User: What surface does this nanobody cover on its target, a sulfurtransferase from Gemmatimonadaceae?

Target: MPLDHRSAADVAALLATATPPVVIDVREQWEYDIAHLEGSVLIPLSTLPTRVDALDPTRTYALLCHHGMRSEMAGNWMAQHGFAQLINIDGGIDAWSVEVDPSLARY

Starting binder: QLQLVESGGGLVQAGGSMRLSCAASGFSYYGPMGWHRQAPGKQRELVAKIYLTYTNIDDSVKGRFTISRDNTKNTVYLQMNSLKVEDTAVYYCAATRVGNLEPVNYWGQGTQVTVSS

Structure prediction before any mutation:
Amino acid sequence: MPLDHRSAADVAALLATATPPVVIDVREQWEYDIAHLEGSVLIPLSTLPTRVDALDPTRTYALLCHHGMRSEMAGNWMAQHGFAQLINIDGGIDAWSVEVDPSLARY
Amino acid sequence: QLQLVESGGGLVQAGGSMRLSCAASGFSYYGPMGWHRQAPGKQRELVAKIYLTYTNIDDSVKGRFTISRDNTKNTVYLQMNSLKVEDTAVYYCAATRVGNLEPVNYWGQGTQVTVSS
């Protein structure tokens, strides 16, 4: 299945549902330490191939990076490796800080 | 450590109203929070959930229950109106945090709501 592209606001609404996506943050640890979404799972992009077996492929994942490019790469890779329900958060955490949660630090 | 404490439960007549509160302590927590309930012999089910301004109310209680959050008090509320006997259950507050690469729910101890006919 192709990667589903959604706005930060659309994904935030999903987090309030009964079956929310699991947010995968593919940024580096230092970026995560500046600001991150509560409850997100940090899996830096370069480590994704070695960590993917710990993820349940039947769940829905929303992929997050700083501006959306790294997460799009991660999502396309995961789609080719058995994951069928994947969302890319357009504009990444930067868009999230503008559209959803202005308390998040920008960098 | 994050702790969740429910209050507000008790006995109420059918058609009545009740407000449940869930106070979070230990840390300020701004992630999704929700109310679940478990009737005797049934599985725990989601009733309502809130993340920032986004809310979800289960269809079985839509129009009768509302959820709100006061971040200055780290407290989530469940307003229950037009109560029915089938709403009788233990109500649990939940917050989701990430454990070892997967979500883990933190639960309160629960508060009993009993609706009499």
């Amino acid at each position: 299945m192709p990667l589903d592209h959604r706005s930060a606001a659309d994904v935030a609404a999903l987090l309030a549902t009964a079956t929310p996506p699991v947010v995968i943050d593919v940024r580096e640890q230092w970026e995560y330490d500046i600001a991150h979404l509560e409850g997100s799972v940090l899996i830096p992009l370069s480590t994704l191939p070695t960590r993917v077996d710990a993820l349940d492929p039947t769940r829905t994942y929303a992929l997050l990076c700083h501006h959306g490019m790294r997460s799009e790469m991660a999502g396309n890779w995961m789609a080719q490796h058995g994951f069928a329900q994947l969302i890319n958060i357009d504009g990444g955490i930067d868009a999230w800080s503008v559209e959803v949660d202005p308390s998040l630090a920008r960098y | 450590q994050l702790q969740l404490v429910e209050s507000g439960g008790g006995l109420v007549q059918a058609g009545g109203s009740m407000r449940l509160s869930c106070a979070a302590s230990g840390f300020s927590y701004y992630g999704p929070m929700g109310w679940h309930r478990q009737a005797p012999g049934k599985q725990r089910e989601l009733v309502a959930k809130i993340y920032l301004t986004y809310t979800n109310i289960d269809d079985s209680v839509k129009g009768r229950f509302t959820i709100s959050r006061d971040n200055t008090k780290n407290t989530v509320y469940l307003q229950m109106n037009s109560l029915k006997v089938e709403d009788t259950a233990v109500y649990y507050c939940a917050a989701t945090r990430v454990g070892n690469l997967e979500p883990v729910n933190y639960w309160g101890q629960g508060t009993q709501v009993t609706v009499s006919s």

Reply: It covers a largely nonpolar helix face formed by target Ala12, Ala13, Leu15 and Ala16, and the following loop at Thr17 and Ala18. It also reaches a second target helix at Trp96 and Val100, and a loop around the acidic Glu38. Both chains are numbered sequentially, with no antibody numbering scheme. The structures and outcomes described here are computed predictions, plausible but untested by experiment.

User: Taking the starting binder as the reference, what does Tyr51His in CDR2 do?

Reply: Predicted affinity is much lower. Binder Tyr51 nestles against target Ala12, Leu15, Ala16 and Trp96, spanning both helices. The mutant cannot be placed reliably on the target, so its contacts are unknown, but histidine is probably too small and polar for this patch.

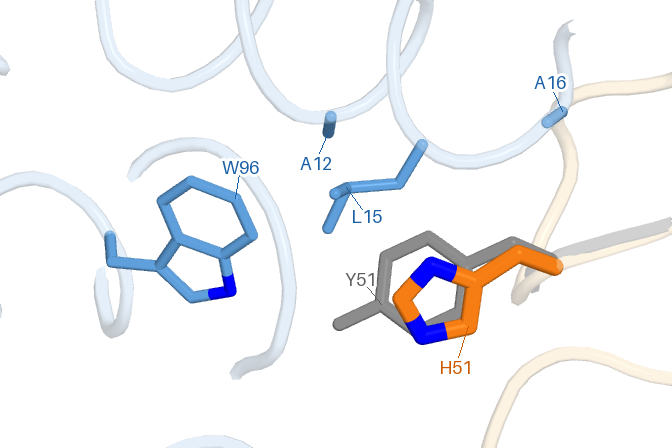
Tyr51His laid onto the reference pose beside target Ala12, Leu15, Ala16 and Trp96, with the old side chain gray, the new one orange and target residues blue. The close-ups each come from a single predicted structure, whose polar contacts are dashed; the text follows the consensus of the predictions, so the two can differ.

User: What about Leu101Asp in CDR3?

Reply: This mutant also has much lower predicted affinity. Binder Leu101 only grazes target Ala54 and Leu55, yet aspartate leaves no dependable bound arrangement. Such light contacts hardly explain so large a loss, though a charge beside nonpolar surface may be costly.

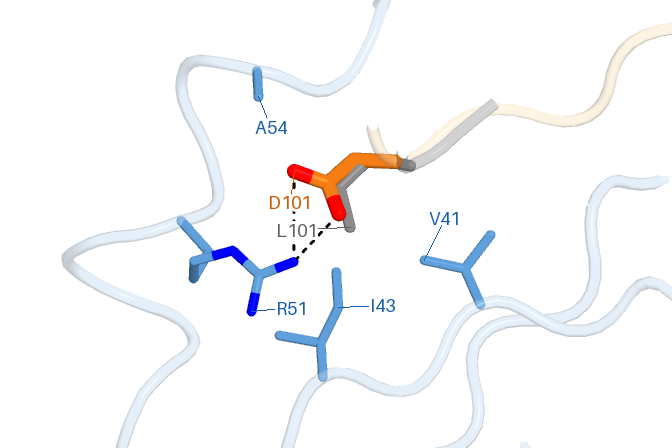
Leu101Asp near target Val41, Ile43, Arg51 and Ala54.

User: How does Tyr51Val fare?

Reply: Its predicted affinity is far lower, and the modelled complex is uncertain. Valine is hydrophobic but short, and presumably cannot reach from target Leu15 and its neighbouring alanines to Trp96 as the tyrosine ring does.

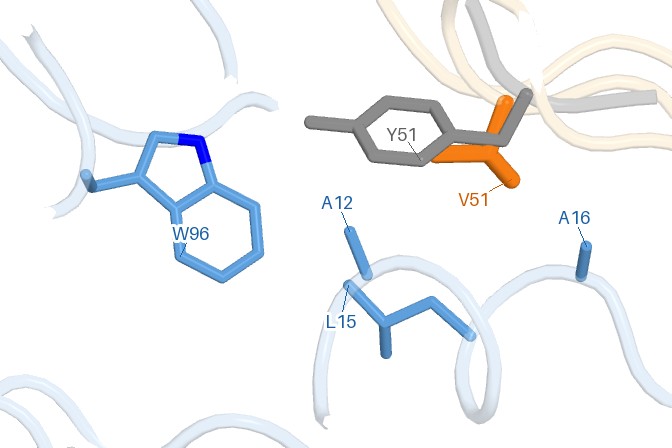
Tyr51Val with target Ala12, Leu15, Ala16 and Trp96.

User: And Tyr51Leu?

Reply: Again predicted affinity is much lower, with no trustworthy placement of the binder. Leucine is longer than valine but lacks a broad, flat face. Together, the histidine, valine and leucine mutants suggest that the patch around target Trp96 needs a large aromatic ring.

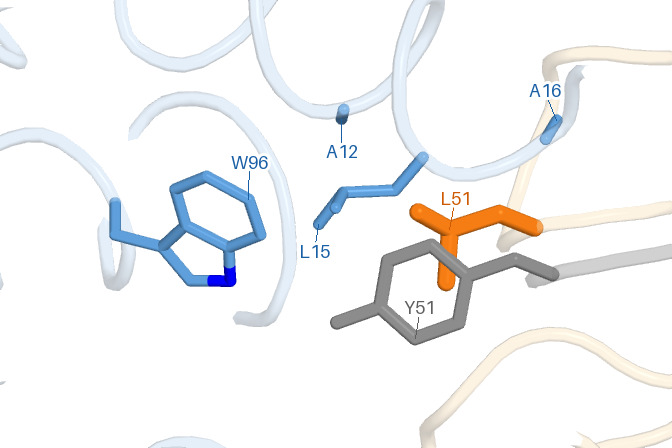
Tyr51Leu with target Ala12, Leu15, Ala16 and Trp96.

User: What happens with Tyr30Lys in CDR1?

Reply: Predicted affinity is much higher, and this mutant becomes the reference. Binder Tyr30 has no consistent contact with the target, whereas Lys30 hydrogen-bonds through its backbone to target Glu38. A backbone bond does not require lysine, so it is an incomplete explanation. The positive charge may also suit an area bearing the target's acidic Glu38 and Asp101.

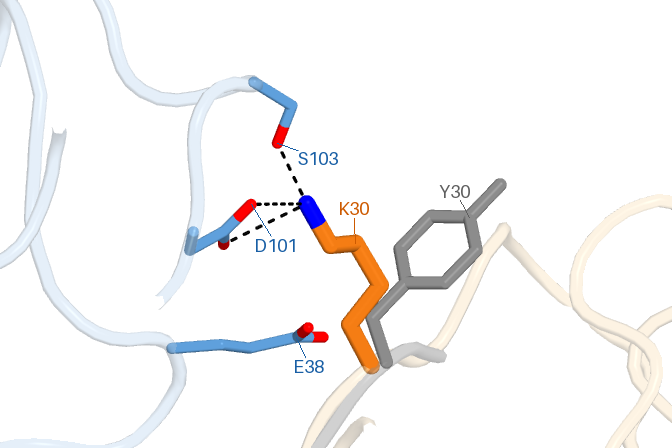
Tyr30Lys near target Glu38, Asp101 and Ser103.

User: With Lys30 in place, what does Asn56Ala in CDR2 do?

Reply: It lowers predicted affinity. Binder Asn56 rests against target Thr17, just past the helix, while alanine only brushes Ala16 and Thr17. The shorter side chain probably gives up useful contact.

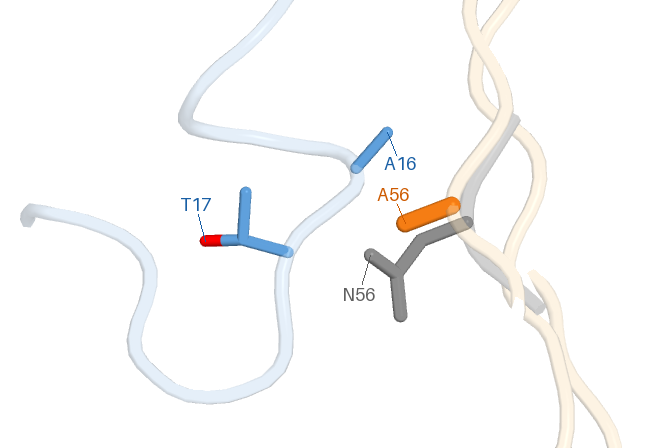
Asn56Ala beside target Ala16 and Thr17.

User: How about Tyr54Val, also in CDR2?

Reply: Predicted affinity is lower than the reference's. Binder Tyr54 lies across target Ala12 and Ala13, but valine reaches only Ala13. Elsewhere, binder Lys49 loses a hydrogen bond to the backbone of target Leu15. Binder Asn56 shifts from target Thr17 to Ala16, bonding to its backbone, and binder Leu101 settles against target Ala54. These gains apparently do not offset the losses.

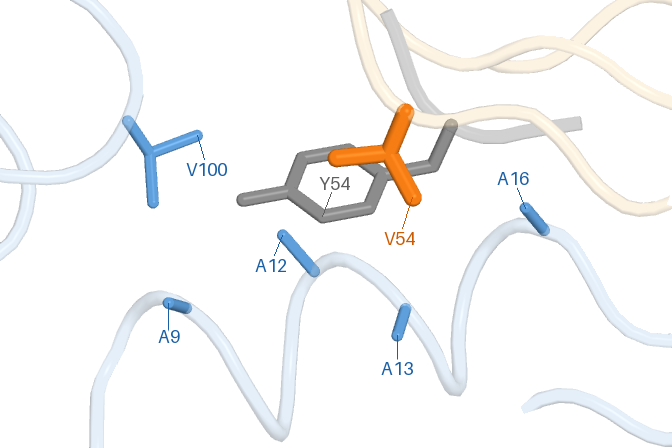
Tyr54Val among target Ala9, Ala12, Ala13, Ala16 and Val100.

User: What does Tyr54Trp give?

Reply: It gives lower predicted affinity. Tryptophan keeps the contacts with target Ala12 and Ala13 and adds Ala9, so the contacts do not explain the drop. The bulkier ring may sit less comfortably on the helix.

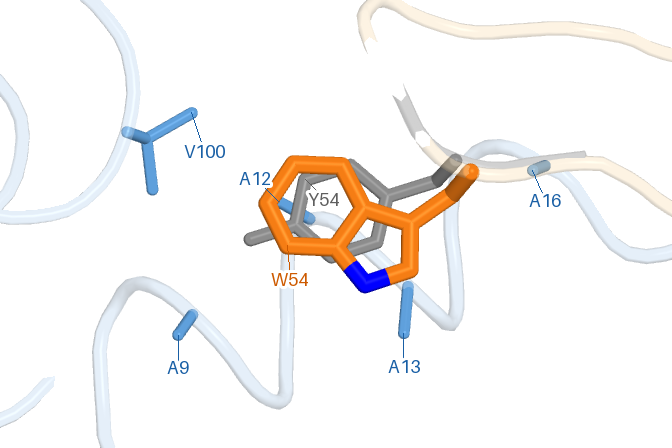
Tyr54Trp among target Ala9, Ala12, Ala13, Ala16 and Val100.

User: And Tyr54Leu?

Reply: Here too, predicted affinity is lower. Leucine holds target Ala12 but loses Ala13, although binder Tyr51 gains a hydrogen bond to target Trp96. Alanines make a fairly flat surface, and tyrosine seems to match it in shape and size better than valine, leucine or tryptophan.

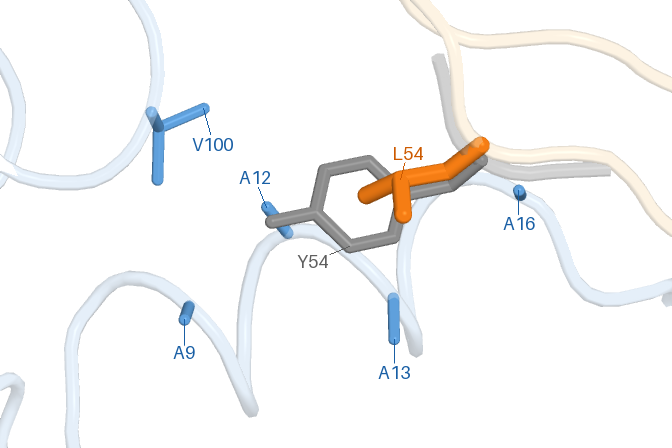
Tyr54Leu among target Ala9, Ala12, Ala13, Ala16 and Val100.

User: What is the effect of Asn56Leu?

Reply: The mutation lowers predicted affinity. Leucine retains the contact with target Thr17 and extends to Ala18, so lost packing is not the evident cause. Since alanine also falls short, a polar side chain may be better suited to this loop, where it can interact with water or exposed backbone.

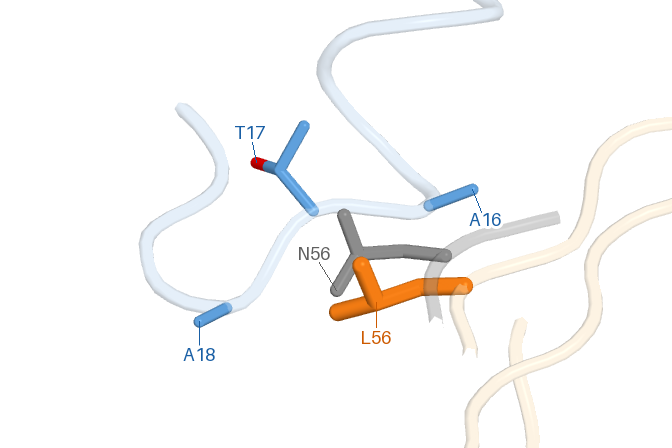
Asn56Leu beside target Ala16, Thr17 and Ala18.

User: What about Lys49Phe in CDR2?

Reply: Predicted affinity is far lower. In the reference, binder Lys49 lies against target Ala16 and hydrogen-bonds to the backbone of Leu15 and Thr17. Carbonyl oxygens left free at the end of a helix are good partners for lysine's positive amino group. Phenylalanine cannot donate those bonds and adds rigid bulk, which likely explains why no convincing complex emerges.

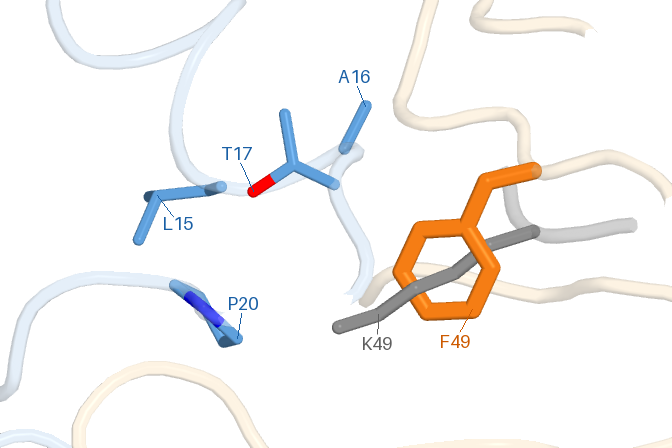
Lys49Phe with target Leu15, Ala16, Thr17 and Pro20.

User: How does Thr53Arg in CDR2 compare?

Reply: It has higher predicted affinity, so the reference now carries Tyr30Lys and Thr53Arg. Binder Thr53 makes no lasting target contact, while arginine hydrogen-bonds to the backbone of target Glu99 on the second helix. Its length probably brings that bond within reach, and its charge may suit the acidic surroundings.

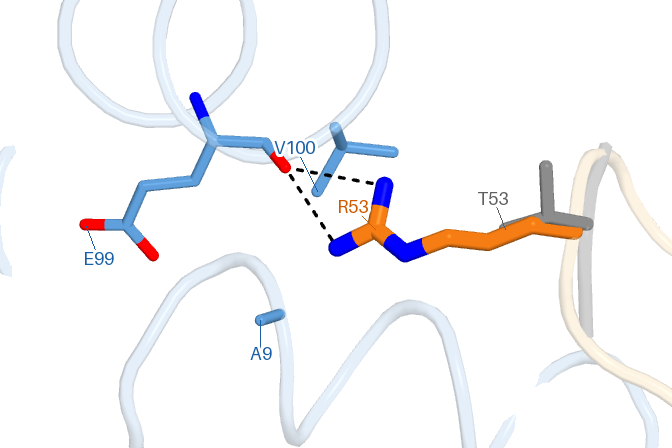
Thr53Arg near target Ala9, Glu99 and Val100.

User: On that reference, what does Leu101Trp do?

Reply: Predicted affinity comes out lower. Binder Leu101 here sits against target Val22 and Tyr61, with its backbone hydrogen-bonded to Arg59. Tryptophan instead meets target Val41, Ile43 and Ala54. Binder Val98 gives up target Leu15 and a backbone pairing with Val23 for contacts with Gly39 and Val41. Binder Arg97 loses target Gly39, and binder Leu52 gains target Asp101. The large ring appears to push CDR3 into a less favorable arrangement.

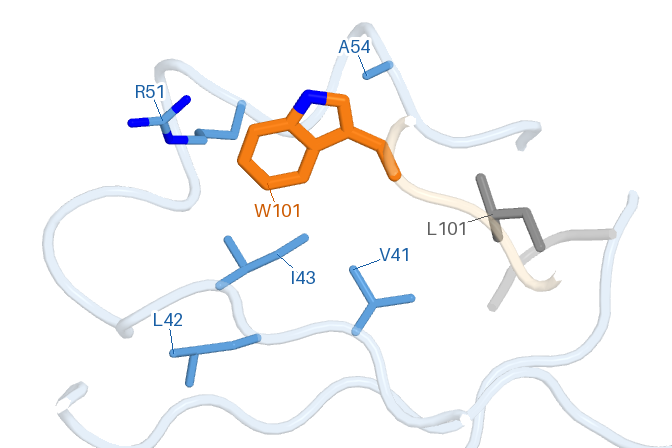
Leu101Trp, with the reference binder laid onto the mutant's pose, near target Val41, Leu42, Ile43, Arg51 and Ala54.

User: And Gly99Thr in CDR3?

Reply: Predicted affinity is essentially unchanged, and the reference keeps its glycine. Binder Gly99 forms a backbone-to-backbone hydrogen bond with target Gly39, whereas threonine finds no regular partner. Binder Lys49 loses its bond to target Leu15, and binder Arg97 and Val98 come away from target Gly39 and Leu15, respectively. In return, binder Pro32 meets target Leu15, and binder Leu101 meets target Val41 and Ala54. The changes seem to cancel.

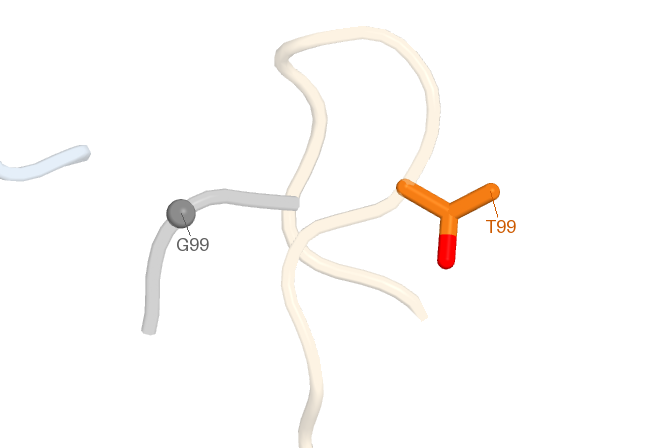
Gly99Thr, with the reference binder laid onto the mutant's pose and no target residue close enough to draw.

User: What happens with Leu52Arg in CDR2?

Reply: The result is lower predicted affinity. Binder Leu52 leans on target Val100, while arginine moves to target Asp101 and forms a salt bridge. An exposed salt bridge competes with water, and this one may be worth less than the hydrophobic contact it replaces.

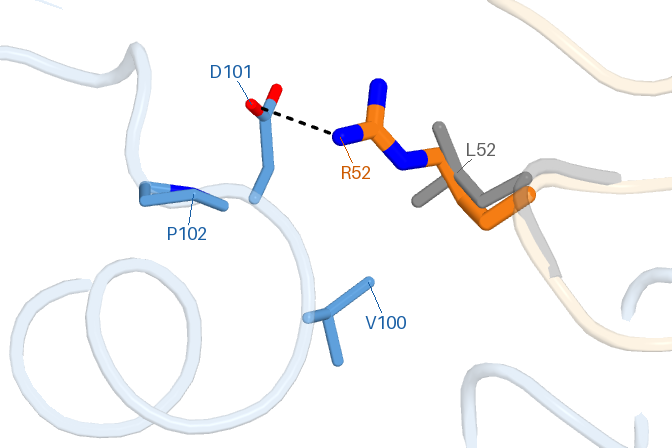
Leu52Arg beside target Val100, Asp101 and Pro102.

User: What does Gly31Thr in CDR1 do?

Reply: Predicted affinity is higher, making this mutant the reference. Binder Gly31 only skims target Glu38, but threonine hydrogen-bonds to it through both backbone and side chain. Binder Ser28 also bonds to that glutamate, while binder Lys30 exchanges its backbone bond there for a salt bridge with target Asp101 and a hydrogen bond to Ser103. Binder Tyr29 loses contact with target Glu38, and binder Lys49 its bond to target Leu15. The richer polar network around CDR1 plausibly outweighs these losses.

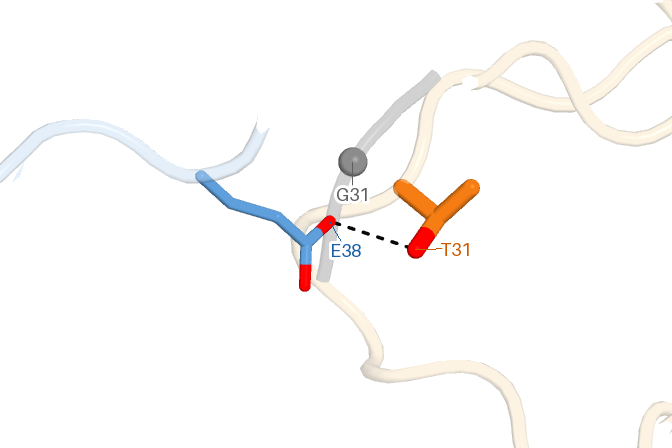
Gly31Thr beside target Glu38.

User: Which design ranks highest overall?

Reply: The one combining Tyr30Lys, Gly31Thr and Thr53Arg. Its predicted affinity is much higher than the starting binder's, and its interface is modelled with confidence.

Final binder: QLQLVESGGGLVQAGGSMRLSCAASGFSYKTPMGWHRQAPGKQRELVAKIYLRYTNIDDSVKGRFTISRDNTKNTVYLQMNSLKVEDTAVYYCAATRVGNLEPVNYWGQGTQVTVSS

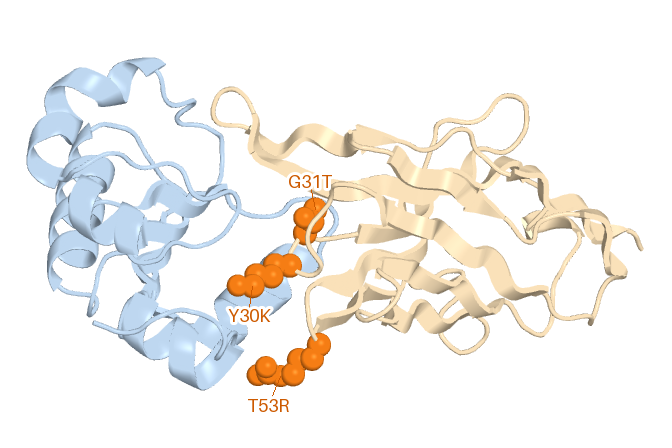
The whole final complex, with the target pale blue, the binder pale orange and the side chains from Tyr30Lys, Gly31Thr and Thr53Arg as orange spheres.

User: So what does this target want from a binder?

Reply: The predictions favor a CDR2 that covers the alanine-rich helix, with Tyr51 reaching across to target Trp96, Tyr54 lying on the alanines and Lys49 donating hydrogen bonds at the helix end. Beside these, they favor polar Asn56 and hydrophobic Leu52 in the binder, although Leu52 shows no steady contact in the final complex.

Around that core, they favor positive charges and hydrogen-bond donors facing the target's acidic residues: binder Lys30 toward target Asp101, binder Thr31 toward target Glu38, and binder Arg53 toward the backbone of target Glu99. Each replaces a residue with little or no contact. In CDR3, a medium-sized hydrophobic residue, Leu101, is preferred near target Val41, Ala54 and Leu55, while binder position 99 accepts glycine or threonine.

The predictions argue against shrinking either CDR2 tyrosine, putting tryptophan at binder position 54 or 101, or placing aspartate at 101. They also disfavor making binder Lys49 or Asn56 nonpolar, and trading Leu52 for an arginine salt bridge.